# Side-chain chemistry between a nanobody and a ComF family protein

The target was a ComF family protein from Bacteroidota.

Target sequence: MVYGSAKRYAADFLSLFYPRLCNGCKRALIQDEECLCSFCRYELPFTKIHNDRENSMSQVFWGRVDIETATALFYFQKGGKVQNLIHQFKYRGKTEIGIYLGKLLGRQLKNHPVWEPVDVIVPVPLHEKKQFKRGFNQSEVFGRGIRETFGRPMITDNLVRISRTGTQTRKARFKRWENVETVFSIKTPDTFRGKNVLLIDDVITTGSTLEACAQKLKAVKGVKVWLATIAMSV

Starting nanobody, numbered sequentially rather than by an antibody scheme: EVQLVESGGGVVQPGGSLRLSCAASGFTSDPYSDYWYRQAAGIERELIATIMPNGRRNYVDSVKGRFTISRDNSENTMYLQMNSLRAEDTGLYYCARREPPRPGKIYWGQGTLVTVSS

Folding the sequences together gives this model.
């Protein structure tokens, strides 16, 4: 390595005058803090529902799709701290927030008897137009954090989102062009055969996206599905 | 046209049993998920039991171990066996069916009254 590179010295110089800031309250982070200061971290509205297989998130899917259980890291409160963090993550490109939140979830799941059977992590694919505009898939970034602390591999680019245009009449097609049906597909089903899959996404509202993805995974022989998100809307 | 018709409601003493039936007709899209809900006076309707096409059943804590949902596909009828009934089980009981495709429309029966009193 060439010591004294201008890029490394510039980064060291800037850290002396521009400290790392908490993404919750903007105060300077101390050495042991990552992404959030201790106050903001302990103020986060953790659900802790991962401890109960038949929790309020899992009940959303009763009768819709056969999953093993579900969890969300936080309750989503309009105008609250979680909404602000997710907004920074999704729309301001602060991917370090997504990774940090993933690490928090992965720690909840590690060595947990309900979650121990999980073999692989699969992120909900983002629509190509949104991924192009944002430059990343939020669920995949969240999954990187989970992988680091939970210790399970993540499989990307197998469960995919495909836009499909119907063959309806020109009038009906025009009225529904902005609502083009999204179809999920699995490129290589053998990869999932017999696997216990943790399907992840950023926020659950109606559960329709997670339901559709879980249905596709469940169609592969022997697949069982667990669900996890950053937040759940109440 | 689709129809769900509940029957089997009535008055029963605490500790007693009832079996509710829900006859389904007119449904042409399969597979179905089937549900029982109940509504006590002045309270929102609550889900109490679910049975999926694959036979998986789920129950809320308040009825688990006492109620059993089942389905006879040959007679297009679903059932709720209610044992060890308590006063708090009093209410209108509704069957419901989710019809595919995604996200699926839910159809409701008219309700059958269950009264648990001395």
């Amino acid at each position: 390595m060439v010591y004294g590179s201008a890029k490394r010295y510039a980064a060291d110089f800037l850290s002396l005058f521009y400290p790392r800031l908490c993404n919750g309250c903007k105060r300077a982070l101390i050495q042991d803090e990552e992404c959030l200061c201790s106050f903001c971290r302990y103020e986060l509205p953790f659900t802790k529902i991962h401890n109960d297989r038949e929790n309020s998130m899992s009940q959303v899917f009763w009768g819709r799709v056969d999953i093993e259980t579900a969890t969300a890291l936080f309750y989503f409160q309009k105008g609250g701290k979680v909404q602000n963090l997710i907004h920074q993550f999704k729309y301001r490109g602060k991917t370090e927030i997504g990774i940090y939140l993933g690490k928090l979830l992965g720690r909840q799941l590690k060595n947990h008897p309900v979650w121990e059977p999980v073999d692989v992590i699969v992120p909900v694919p983002l629509h190509e137009k949104k991924q192009f505009k944002r430059g990343f898939n939020q669920s995949e970034v969240f999954g990187r954090g989970i992988r680091e602390t939970f210790g399970r591999p993540m499989i990307t680019d197998n469960l995919v989102r495909i836009s499909r245009t119907g063959t309806q009449t020109r009038k009906a097609r025009f009225k529904r062009w902005e609502n083009v049906e999204t179809v999920f597909s699995i490129k290589t089903p053998d990869t999932f055969r017999g696997k216990n899959v943790l399907l992840i996404d950023d926020v659950i509202t109606t559960g329709s996206t997670l339901e559709a993805c879980a249905q596709k995974l469940k169609a592969v022989k022997g697949v069982k599905v667990w669900l996890a998100t950053i937040a759940m809307s109440v | 046209e689709v129809q769900l018709v509940e029957s089997g409601g009535g008055v029963v003493q605490p500790g007693g049993s009832l079996r509710l039936s829900c006859a389904a007709s007119g449904f042409t899209s399969d597979p179905y998920s089937d549900y029982w809900y109940r509504q006590a006076a002045g309270i929102e309707r609550e889900l109490i039991a679910t049975i999926m096409p694959n036979g998986r059943r789920n129950y809320v804590d308040s009825v688990k171990g006492r109620f059993t949902i089942s389905r006879d596909n040959s007679e297009n009828t679903m059932y709720l066996q209610m044992n060890s009934l308590r006063a708090e089980d009093t209410g209108l009981y509704y069957c419901a069916r989710r019809e595919p495709p995604r996200p699926g429309k839910i159809y409701w029966g008219q309700g059958t009254l269950v009264t648990v009193s001395s």

All structures and effects on binding were computed, and none was tested by experiment.

## The binder's CDR3 and CDR2 loops

The thing to know about K105V is that it was predicted to strengthen the interaction with the target. Neither lysine nor valine at this CDR3 position kept a lasting target contact, so the benefit was presumably indirect. Elsewhere, binder R98 gained a salt bridge to target E211, while binder R56 lost one to target E68. This mutant became the current lead.

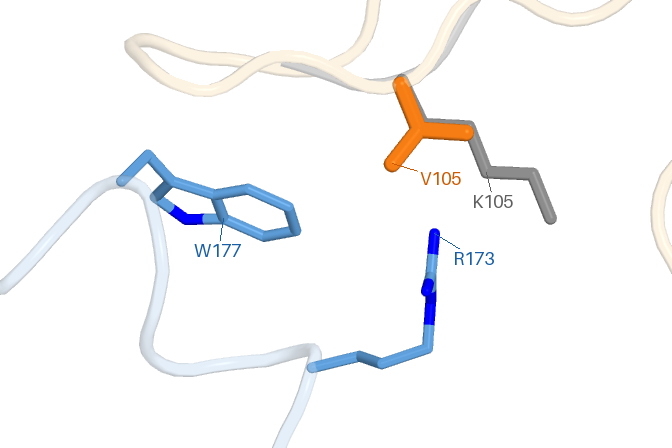
K105V is shown with target R173 and W177, with the old side chain gray, the new one orange and target residues blue. The close-ups each come from a single predicted structure, whose polar contacts are dashed; the discussion ignores those that don't recur across predictions.

For R56L, in CDR2, the computed result was binding on a par with the current lead. Arginine had formed a salt bridge with target D66 and a hydrogen bond to the backbone of target I67. Leucine gave up both but still rested against D66, which suggested that a positive charge was dispensable here. The lead kept R56.

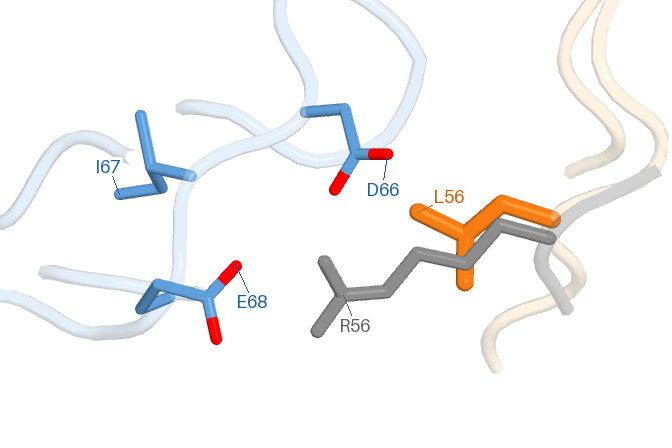
R56L is shown with target D66, I67 and E68.

With P100L in place, predicted binding was stronger than for the current lead. Proline had made no consistent target contact, whereas leucine reached from CDR3 to lie against target R64, plausibly using the nonpolar stem of that side chain. Binder Y35 also gained a hydrogen bond to the backbone of target W62. The lead became K105V+P100L.

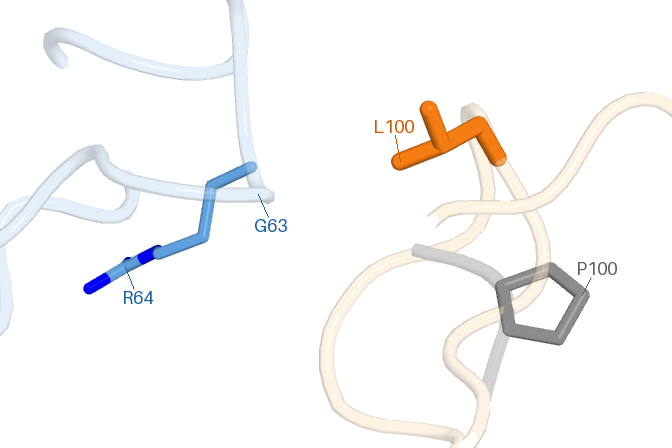
P100L is shown with target G63 and R64.

The R56E mutant was expected to bind far worse than the current lead. Where arginine had engaged target D66 and the I67 backbone, the glutamate version could not be placed reliably on the target. Since neutral leucine had been tolerated, repulsion from acidic D66 and nearby target E68 was a likelier cause than the missing salt bridge alone. The edit was dropped.

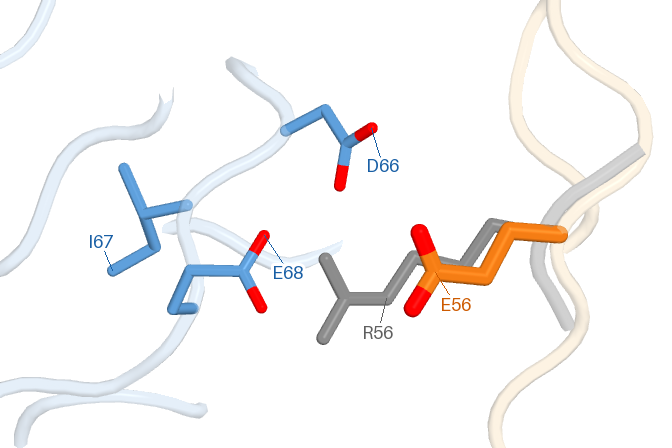
R56E is laid onto the earlier design's pose, with target D66, I67 and E68.

## Around target G63 and R64, and along the binder's CDR3

The main point about Y35A is that it greatly weakened the modeled interaction. This CDR1 tyrosine had lain against target G63 and hydrogen-bonded to the backbones of target W62 and G63. Alanine has neither the reach nor the hydroxyl for that role, which may explain why no dependable complex emerged. Y35 stayed.

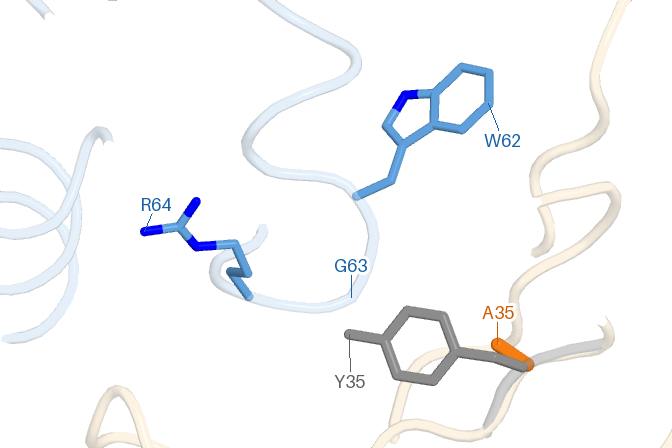
Y35A is laid onto the earlier design's pose, with target W62, G63 and R64.

When binding was estimated for L100E, the result was a large loss relative to the current lead. Glutamate might have seemed a natural partner for target R64, which leucine had touched, yet the mutant had no convincing bound position. The site appeared to reward nonpolar packing, perhaps because a carboxylate could not repay the cost of shedding its water there. L100 was retained.

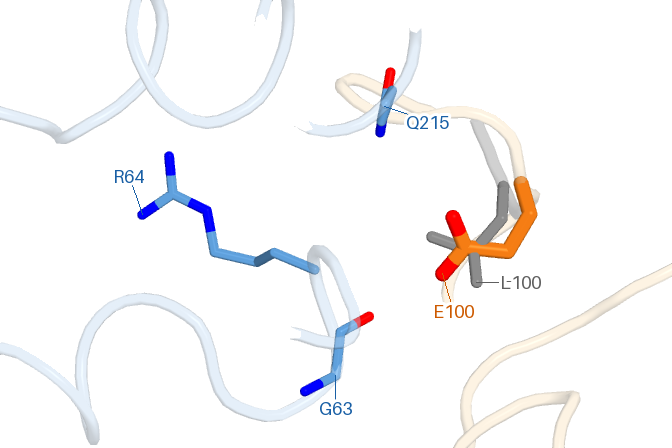
L100E is laid onto the earlier design's pose, with target G63, R64 and Q215.

With I106E in place, computed binding was weaker than for the current lead. Neither side chain at this CDR3 position touched the target consistently, so the contacts did not explain the loss. The added charge might have disturbed how the loop sat. The lead kept isoleucine.

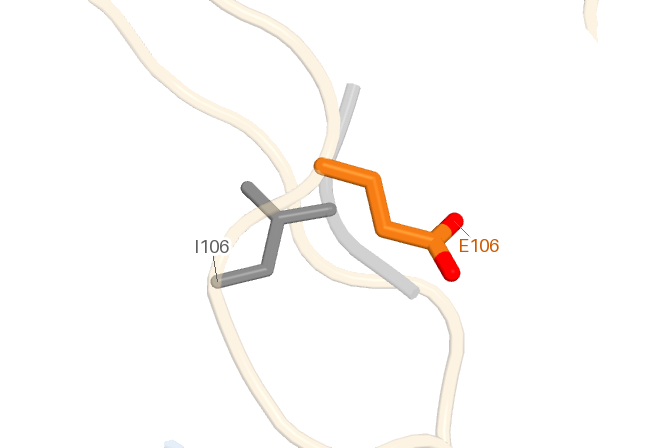
I106E is shown with no target residue close enough to be drawn.

## The binder's CDR2, from target W62 to I67

The N58K mutant was predicted to bind worse than the current lead. Lysine preserved asparagine's contact with target W62 and added a salt bridge to target E54, but binder R56 lost its hydrogen bond to the target I67 backbone. The new charge pair apparently did not make up for what the longer side chain disturbed, and the edit was set aside.

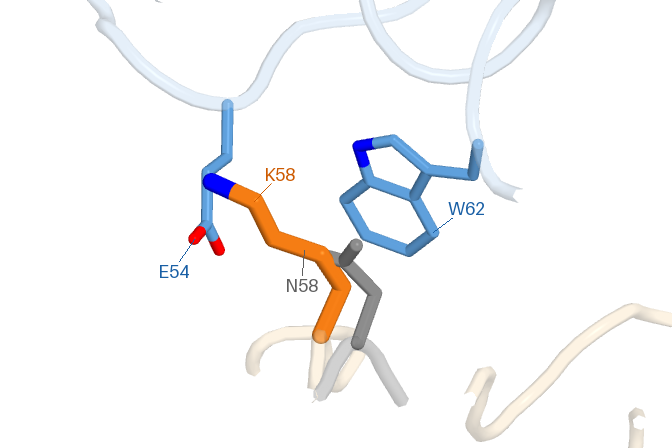
N58K is shown with target E54 and W62.

What mattered about R56K was that it strengthened the predicted interaction. Lysine made the same salt bridge to target D66 and the same hydrogen bond to the target I67 backbone as arginine, so the contacts left the gain unexplained. Its smaller charged group may simply have fitted better. The current lead became K105V+P100L+R56K.

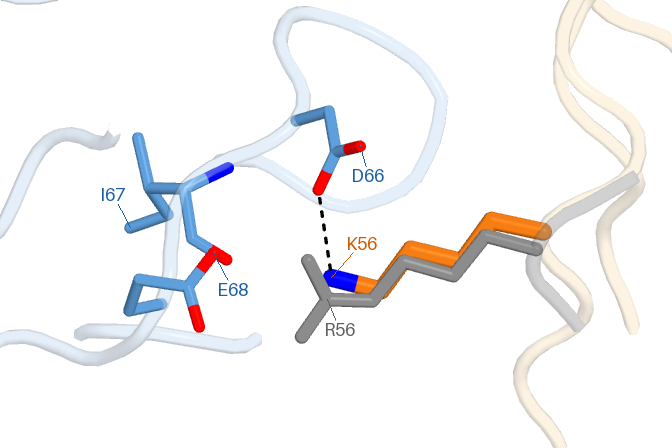
R56K is shown with target D66, I67 and E68.

Binding was next modeled for N58V, and it fell far below that of the current lead. Valine touched target W62 just as asparagine had, so no lost contact accounted for the drop. Possibly its branched, nonpolar shape suited the space beside the tryptophan less well than a flat amide. N58 remained.

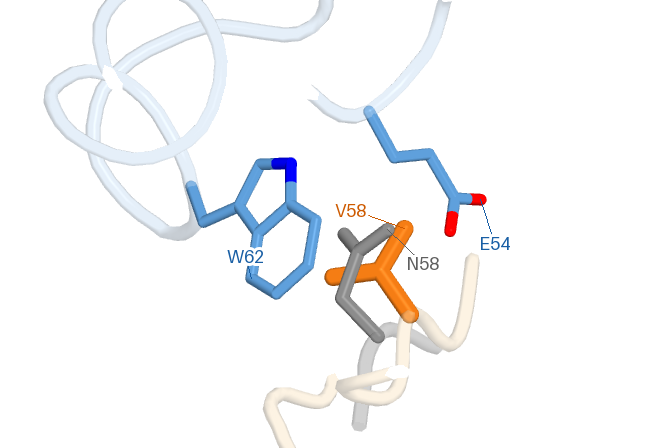
N58V is shown with target E54 and W62.

With M52H in place, expected binding was much weaker than for the current lead. Methionine had stretched across target G63, V65 and D66, while the histidine mutant yielded no trustworthy arrangement. A rigid, more polar ring probably could not follow this target loop as the flexible methionine did. The edit was not kept.

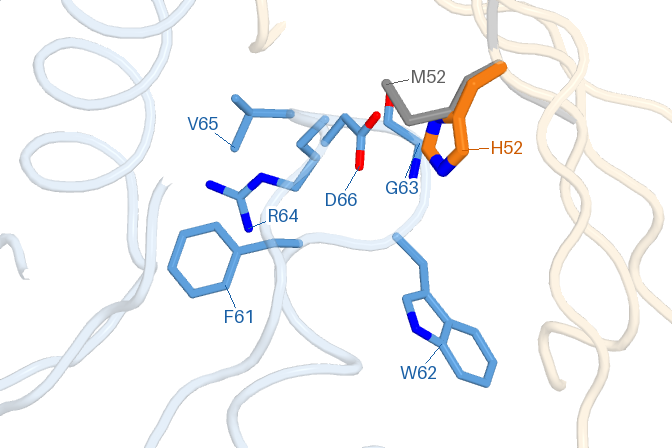
M52H is laid onto the earlier design's pose, with target F61 through D66.

The N58D mutant bound far worse than the current lead, according to the prediction. Aspartate still met target W62, and binder K56 gained packing against target D66, but the edit put a negative charge close to target E54. Because aspartate and asparagine are nearly the same shape, repulsion was the likeliest reason for this particular loss. The lead was unchanged.

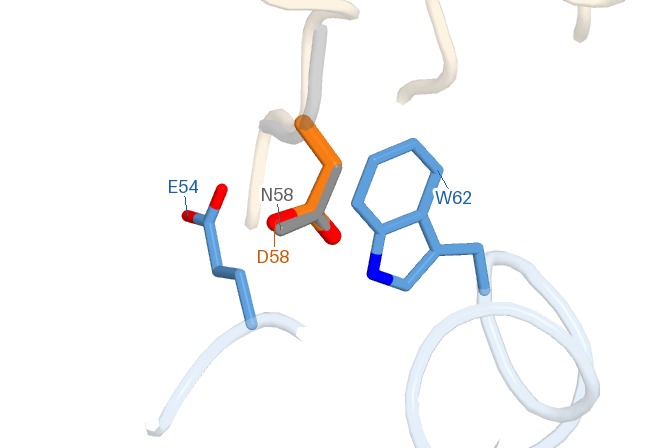
N58D is shown with target E54 and W62.

## The binder's CDR1 and CDR2 at target W62 and G63

The thing to note about Y35L is that it weakened the computed interaction. Tyrosine had touched target G63 and hydrogen-bonded to its backbone, whereas leucine held no stable contact. Elsewhere, binder T50 settled against target G63, binder N58 hydrogen-bonded to target W62, and binder P103 met target E211. These additions may have made the loss milder than with alanine, but the lead kept tyrosine.

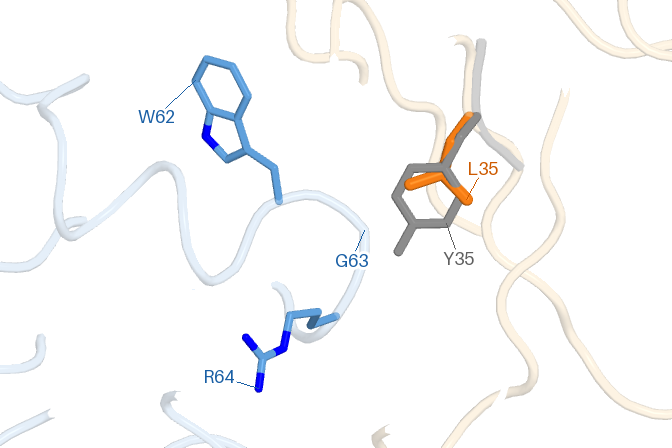
Y35L is shown with target W62, G63 and R64.

N58K was examined again, now alongside binder K56, and the result was a loss of predicted binding relative to the current lead. K58 again touched target W62 and paired with target E54, while K56 lost its hydrogen bond to the target I67 backbone. The same trade in two backgrounds suggested that binder positions 56 and 58 influenced each other. Asparagine was retained.

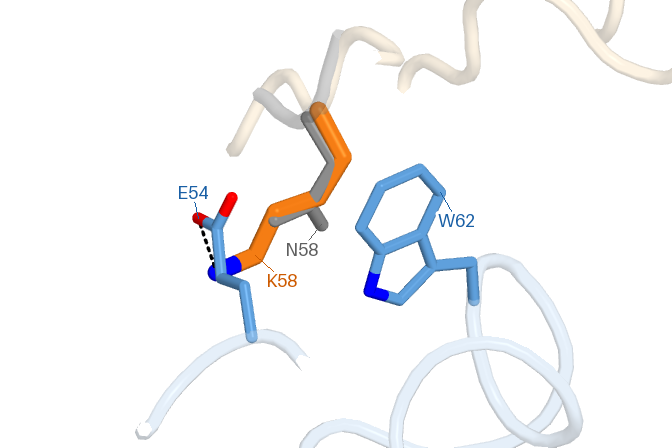
N58K is shown with target residues E54 and W62.

With S33K in place, modeled binding was far weaker than for the current lead. The small CDR1 serine had tucked against target G63 and hydrogen-bonded to its backbone. With lysine, no credible complex was found, probably because so close an approach left little room for a long side chain. The positive charge of target R64 may also have opposed it. S33 stayed.

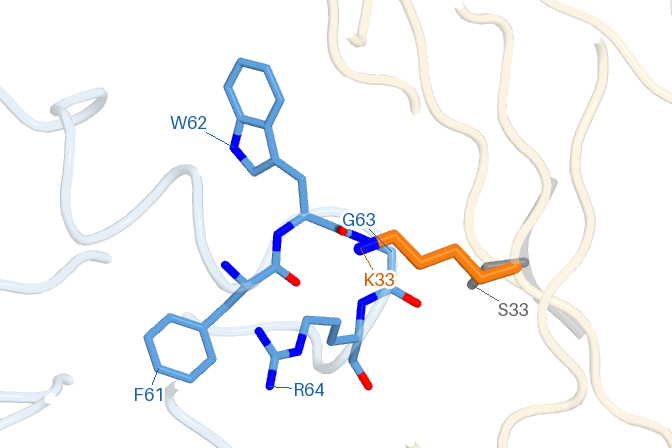
S33K is laid onto the earlier design's pose, with target F61, W62, G63 and R64.

## The interface as a whole

The best design of the series was K105V+P100L+R56K. It was predicted to bind far better than the starting nanobody, and its interface was modeled with moderate confidence.

Final sequence: EVQLVESGGGVVQPGGSLRLSCAASGFTSDPYSDYWYRQAAGIERELIATIMPNGKRNYVDSVKGRFTISRDNSENTMYLQMNSLRAEDTGLYYCARRELPRPGVIYWGQGTLVTVSS

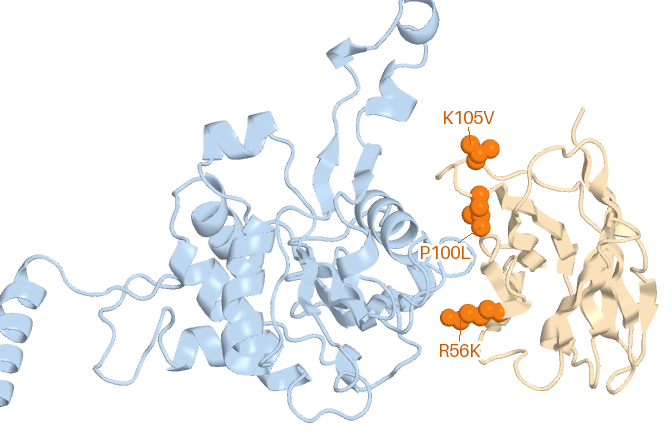
The final complex is shown with the target pale blue, the binder pale orange and the side chains that differ from the start as orange spheres.

The predictions favored a binder fitted closely to the target loop from W62 to I67. On the binder, small polar S33 and aromatic Y35 held the backbone of target G63, flexible M52 lay along the loop, and the neutral amide of N58 sat beside target W62. Binder L47 and T50 also touched W62, binder N54 hydrogen-bonded to target D66, and binder K64 paired with target E54, though these four were never varied.

At binder position 56, lysine was preferred opposite target D66, although leucine had matched arginine. In CDR3 the predictions favored nonpolar L100, V105 and I106, even though none held a steady target contact in the final model. They disfavored acidic residues at binder positions 56, 58, 100 and 106, lysine at 33, histidine at 52, smaller nonpolar replacements for Y35, and valine or lysine at 58, even when lysine offered an extra salt bridge.